Fitting a nanobody to a PH domain-containing protein

The site on this PH domain-containing protein poses a mixed chemical problem. Its helices display hydrophobic side chains beside lysines and acidic residues, so a binder must cover greasy surface without burying charges unpartnered.

Target sequence: MSLDVYIKSKKKEEDREWVANITHNMNKMAQRIFVSENKETLYDYVWRPEELGREIDTDEMKNVLTKGICIMISKRKSLLKYEPENGWGSYDSFLKFLIKYKEACEDHPGYIIEASR

Starting nanobody: EVQLVESGGGVVQPGRSLRLSCAASGFTIKDDSMHWVRQAPGKGLEWIGNINTSGRTYYNPSLKSLVTISRDDSTNTLYLQMNSLRAEDTAIYYCARLFDESSGGFYWGKGTLVTVSS

Structure prediction before any mutation:
């Protein structure tokens, strides 16, 4: 089971774009990465953006992903213990996913985030 | 063997510019996403930006107007241009290669120290 992330133009319905896919096995690692003053985690934004009580756009998400990337890099050693035991997913694949997602958000300002579990 | 060697650091005055280099060997830098990160004294690592395989560059929003990443494929060298340097830019600067999932982990250079001081 995995997460698909999309970005969608507010102006045109047909402008929905698939960005990337990541295994749900990264949930534990994502839950260890705090990206807001309210102790919201990278998991909250990436897996459950619709549950944050507001619409999340690509302008906000790129900043969240930047914080996540910084924490991933800074705390790599401690985060490696949350790698899935079954080998489906890894620290590297998650970091690559975050970078790809940030690139897409930066390339498409003002778009809306959609997560499909 | 993969190696990344950063150079160009040193002591500079505020307001000056500095260009850092990262000589890569053991792989072709245009085939990977290449990154710059830095660590200020007593702080965690800060991601500066990357250049992806298509040659597009992306930056930490807090640094967007101050830095430029480029690469020279003929010399297999990654660059970081830094402008209008401030005391808070004092840090060890690292270039990094992110490995694919089959290799496990990413590889860091040794770093080069930049000290911005009047």

All structures and binding outcomes here are predictions, with no measurements behind them. Numbering runs sequentially along each chain rather than by an antibody scheme, and residues belong to the binder unless labelled as the target's. Each design modifies the working design, the best one so far.

In CDR2, N52 hydrogen-bonds to target E103, while Y58 rests against target E103, E106 and D107, hydrogen-bonding to the last. In CDR3, F99 makes a backbone hydrogen bond to target K96. Is binding preserved with N52→D, Y58→H and F99→V?

Result: No, predicted binding is greatly reduced, and no reliable pose emerges. Aspartate may be repelled by the acidic patch, though its effect isn't isolated.

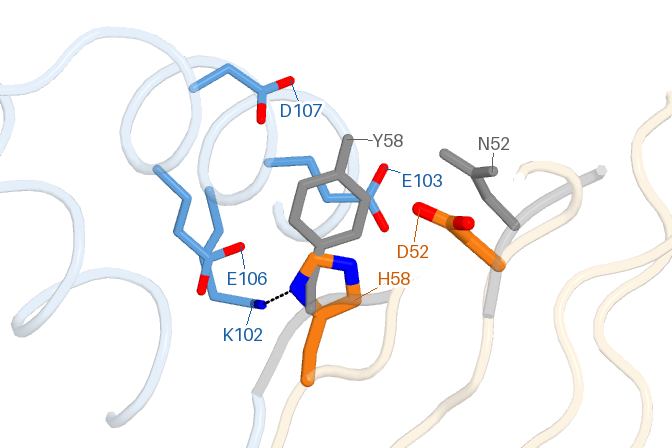
Y58→H and N52→D near target K102, E103, E106 and D107, with old side chains gray, new ones orange and target residues blue. Throughout, dashed lines are the polar contacts of just the one model drawn; only those that persist from model to model count as bonds in the text.

Would Y58→A and F99→L, replacing those same aromatic residues, beat the working design?

Result: Probably not; it would fall far short. A58 only grazes target K102 and E106, and L99 grazes target K96. Losing tyrosine's packing and hydrogen bond without a polar replacement may be costly.

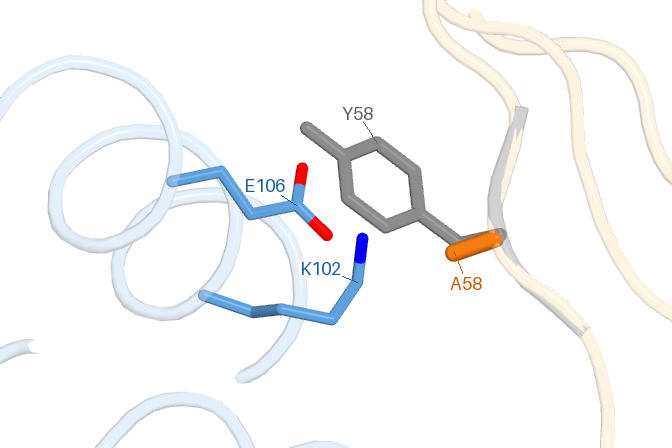
Y58→A near target K102 and E106, with the old binder laid onto the new pose.

In CDR3, E101 forms a salt bridge with target K96, while S103 has no steady contact. Do E101→G and S103→D make a weaker binder?

Result: No, a stronger one is predicted, and both carry forward. G101 makes a backbone hydrogen bond to target K96, while D103 finds no steady partner. Glycine's flexibility may help the loop settle.

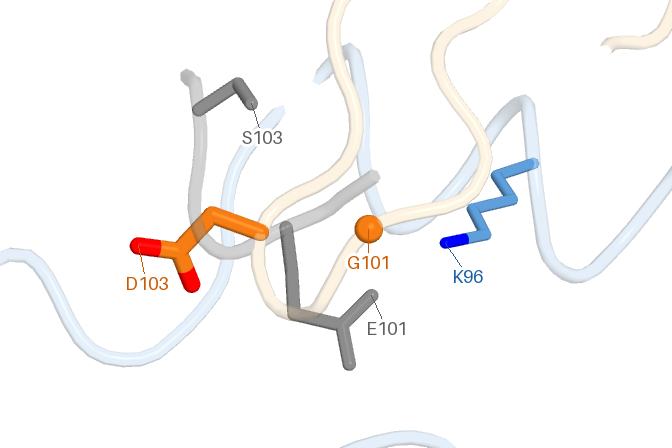
E101→G and S103→D near target K96, with the old binder laid onto the new pose.

H35 in CDR1 leans on target I99, and L98 in CDR3 on target K96. Does binding survive H35→W and L98→Y?

Result: No, modelled binding drops sharply. W35 adds contact with target I69 and Y98 with target I99, but N52 loses its hydrogen bond to target E103. The larger rings may disturb the fit.

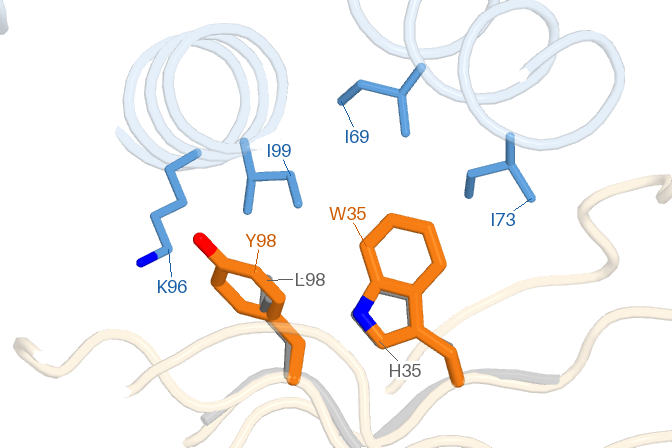
L98→Y and H35→W near target I69, I73, K96 and I99, with the old binder laid onto the new pose.

R56 in CDR2 forms a salt bridge with target D107, and D100 in CDR3 brushes target K96. If built, would a variant with R56→H and D100→K beat the working design?

Result: Probably not; it would trail badly. No dependable pose emerges. Mostly neutral histidine likely forfeits the salt bridge, while K100 may repel nearby target lysines.

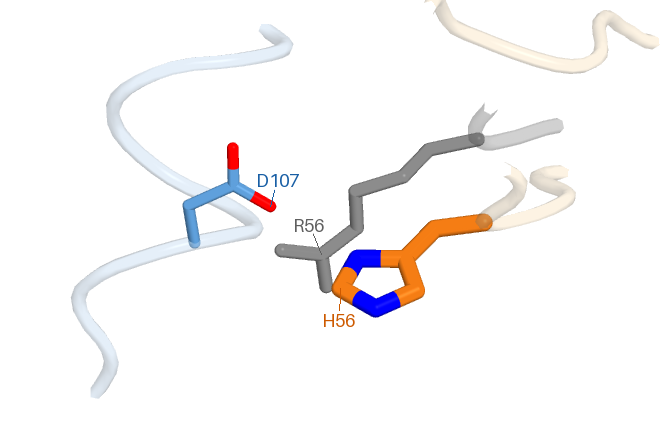
R56→H near target D107.

N52 and Y58 still meet the acidic patch around target E103, while their neighbor S54 has no steady contact. Do N52→Y, S54→R and Y58→S weaken binding?

Result: No, predicted binding strengthens, and all three join the working design. The pose shifts: Y52 and S58 both hydrogen-bond to target K102 and E106, and R54 pairs with target D107, although N50 loses its bond to target E103. Together they appear to suit this charged surface better.

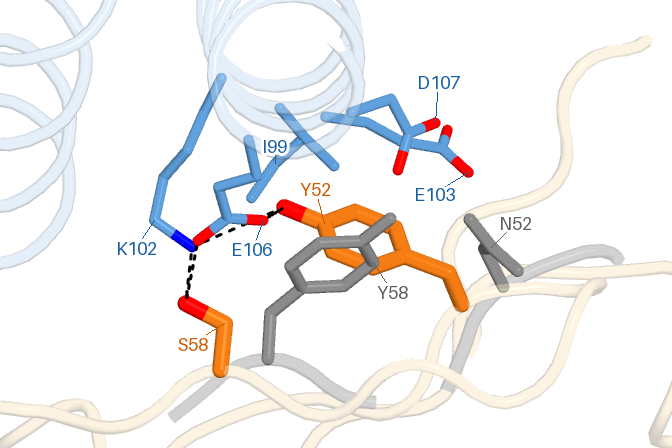
Y58→S and N52→Y near target I99, K102, E103, E106 and D107.

R54 now holds target D107, while F106 in CDR3 covers target I73 and L95 and makes a backbone hydrogen bond to target D92. Is binding preserved with R54→E and F106→G?

Result: No, it is predicted to decline. E54 sits near the like charges of target E103 and D107, and G106 only skims target D92. Repulsion and lost hydrophobic packing could both contribute.

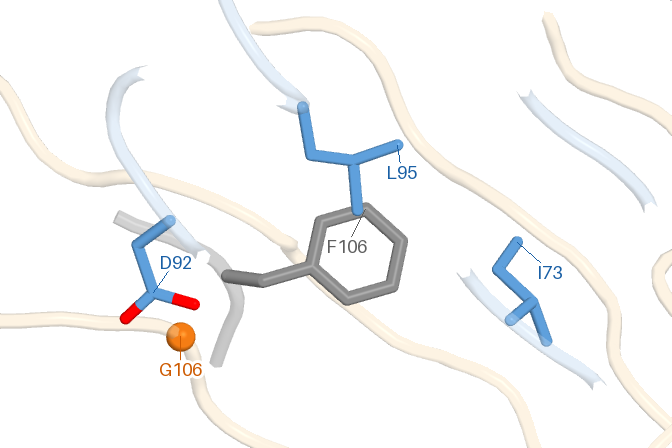
F106→G near target I73, D92 and L95.

L98 lies against target K96 and I99, and G105, also in CDR3, grazes target D92. Would L98→W with G105→E outdo the working design?

Result: Probably not; it would fall well behind. W98 reaches target I73, L95 and I99, but E105 hardly engages target D92, and F106 loses its backbone bond there. Extra bulk or neighboring negative charges may unsettle the loop.

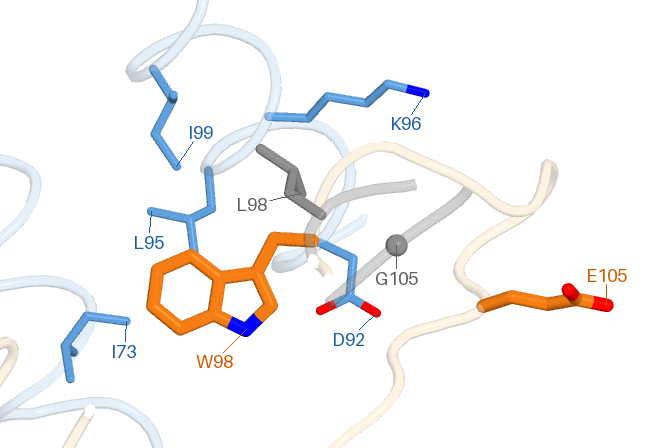
L98→W and G105→E near target I73, D92, L95, K96 and I99.

Y59 in CDR2 lightly touches target T66, and L98 still meets target K96 and I99. Do Y59→W and L98→K make a weaker binder?

Result: Yes, far weaker by prediction, with no trustworthy pose. Lysine plausibly fits poorly between another lysine and a hydrophobic residue, though tryptophan may share the blame.

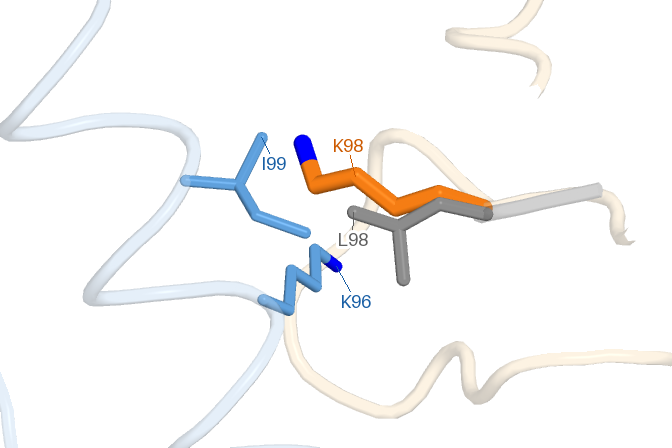
L98→K near target K96 and I99.

Y52 and S58 hydrogen-bond to target K102 and E106, and Y52 also rests on target E103. Does binding hold up with Y52→N and S58→Q?

Result: No, computed binding falls steeply. Both new residues hydrogen-bond to target E103, and Q58 also to target K102. However, R54 loses its salt bridge, and H35 and L98 leave target I99, suggesting that local bonds come at the expense of the wider fit.

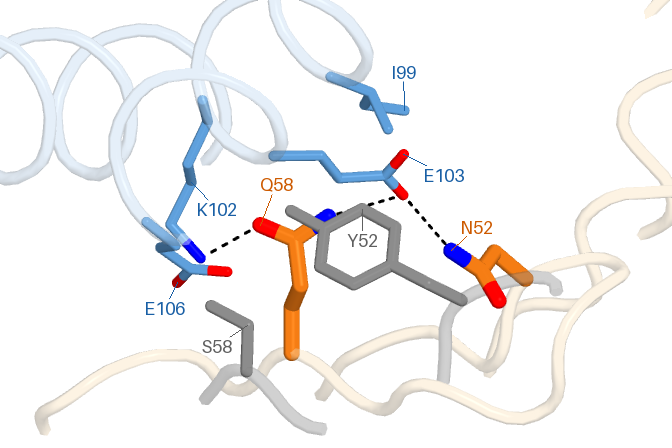
S58→Q and Y52→N near target I99, K102, E103 and E106.

S58 bonds to target K102 and E106, while F106 covers target I73 and L95. Would S58→Y with F106→A beat the working design?

Result: Probably not; it would lose by a wide margin. The pose is uncertain. Tyrosine may no longer fit the shifted interface, and alanine offers little hydrophobic surface.

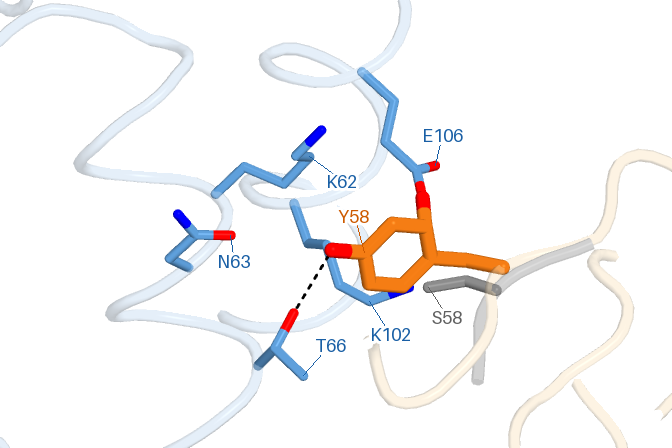
S58→Y near target K62, N63, T66, K102 and E106.

S58 and F106 retain those contacts in the working design, and G104 in CDR3 brushes target K96. Do S58→K, G104→W and F106→H weaken binding?

Result: Yes, the predicted loss is large. Without a reliable pose, contacts cannot separate the effects of added charge, added bulk and a more polar ring.

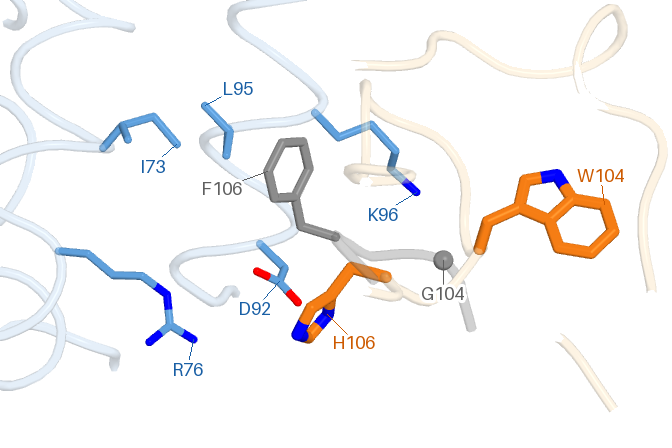
F106→H and G104→W near target I73, R76, D92, L95 and K96, with the variant laid onto the earlier pose.

Y52 contacts target K102, E103 and E106, while R56 lies against target E106 and pairs with target D107. Is binding preserved with Y52→R and R56→N?

Result: No, modelled binding is reduced. R52 forms salt bridges with target E103, E106 and D107, but N56 scarcely reaches target E106, and F106 loses its backbone bond to target D92. The new charge pairs apparently fail to offset the losses.

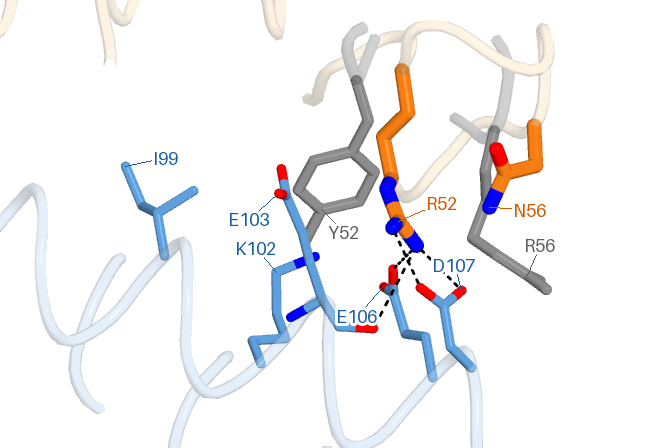
Y52→R and R56→N near target I99, K102, E103, E106 and D107.

F99 only grazes target K96, as G105 does target D92. Would F99→Y with G105→D outperform the working design?

Result: Probably not; they would be about even, so neither is kept. Y99 remains peripheral, and D105 gains a salt bridge with target K96. That pairing may only repay the cost of shedding water.

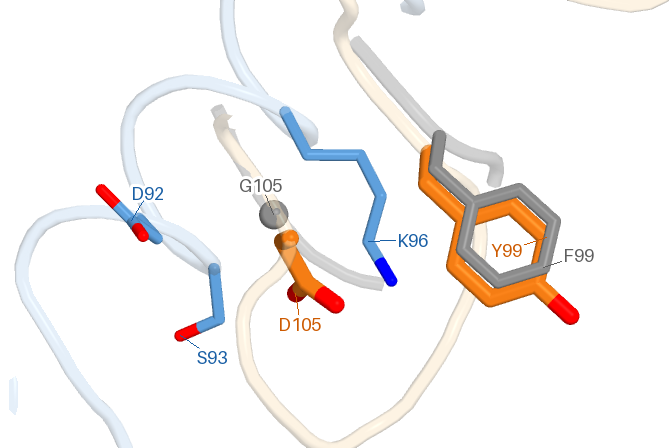
G105→D and F99→Y near target D92, S93 and K96.

Y52 and S58 both carry hydroxyls and bond to target K102 and E106. Do Y52→M and S58→N make a weaker binder?

Result: Yes, a much weaker one is expected, and no convincing pose emerges. Methionine and asparagine may be unable to reproduce that hydrogen-bond geometry.

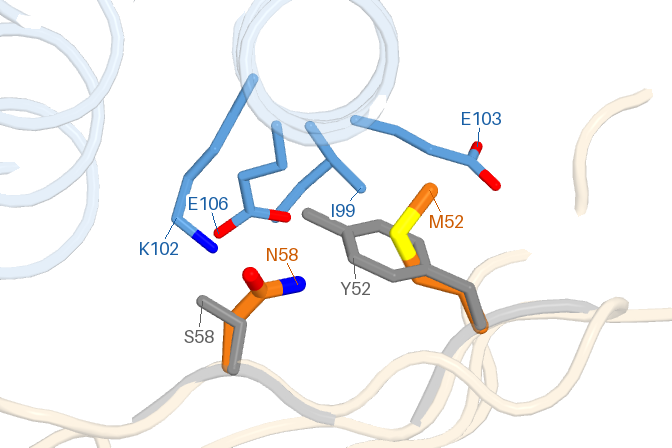
Y52→M and S58→N near target I99, K102, E103 and E106, with the variant laid onto the earlier pose.

Y52 spans target K102, E103 and E106, while F99 skims target K96. Is binding preserved with Y52→S and F99→L?

Result: Preserved and improved in the prediction, so both are kept. S52 rests against target E103, which gains hydrogen bonds from N50 and from S33 in CDR1. L99 stays marginal. Serine may give its neighbors room to approach, outweighing lost contacts such as L45 with target I73, though neither substitution is tested alone.

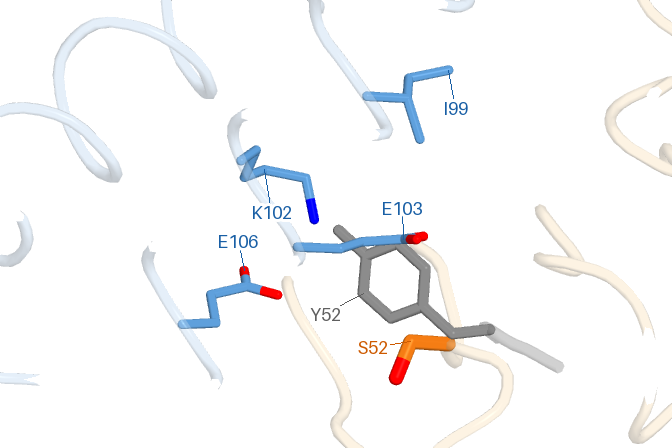
Y52→S near target I99, K102, E103 and E106.

This design is the best overall, with a confidently modelled interface and far better predicted binding than the start. It carries N52→S, S54→R, Y58→S, F99→L, E101→G and S103→D.

Final sequence: EVQLVESGGGVVQPGRSLRLSCAASGFTIKDDSMHWVRQAPGKGLEWIGNISTRGRTSYNPSLKSLVTISRDDSTNTLYLQMNSLRAEDTAIYYCARLLDGSDGGFYWGKGTLVTVSS

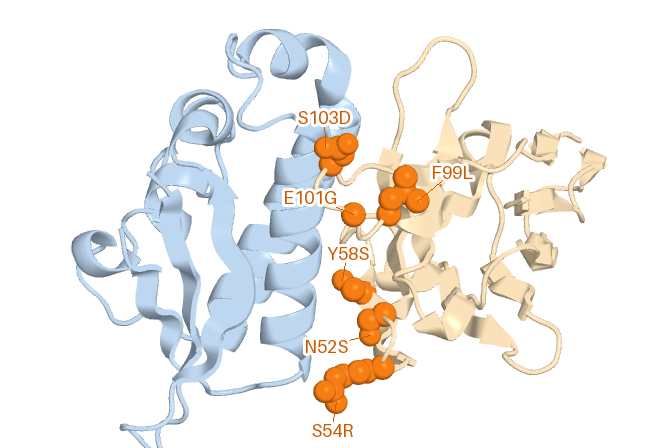
The final complex, with the target pale blue, the binder pale orange and side chains that differ from the start as orange spheres.

The predictions favor a hydrophobic center with well-fitted polar edges. Framework W47 covers target T66, I69, C70 and I73, while H35, L98 and F106 gather around target I99. Leucine at 98 and phenylalanine at 106 look worth keeping: every design replacing either fares worse, although each carries other substitutions too.

At the acidic patch, the models favor arginines at 54 and 56 for target D107, serine at 58 for target K102 and E106, and small polar residues at 33, 50 and 52 around target E103. In CDR3, D100 pairs with target K100, while G101 and D103 make backbone hydrogen bonds to target K96 and S93, respectively.

The predictions discourage acidic residues facing the acidic patch, lysines near target K96, and larger side chains at 35, 58 or 98, even when these add contacts.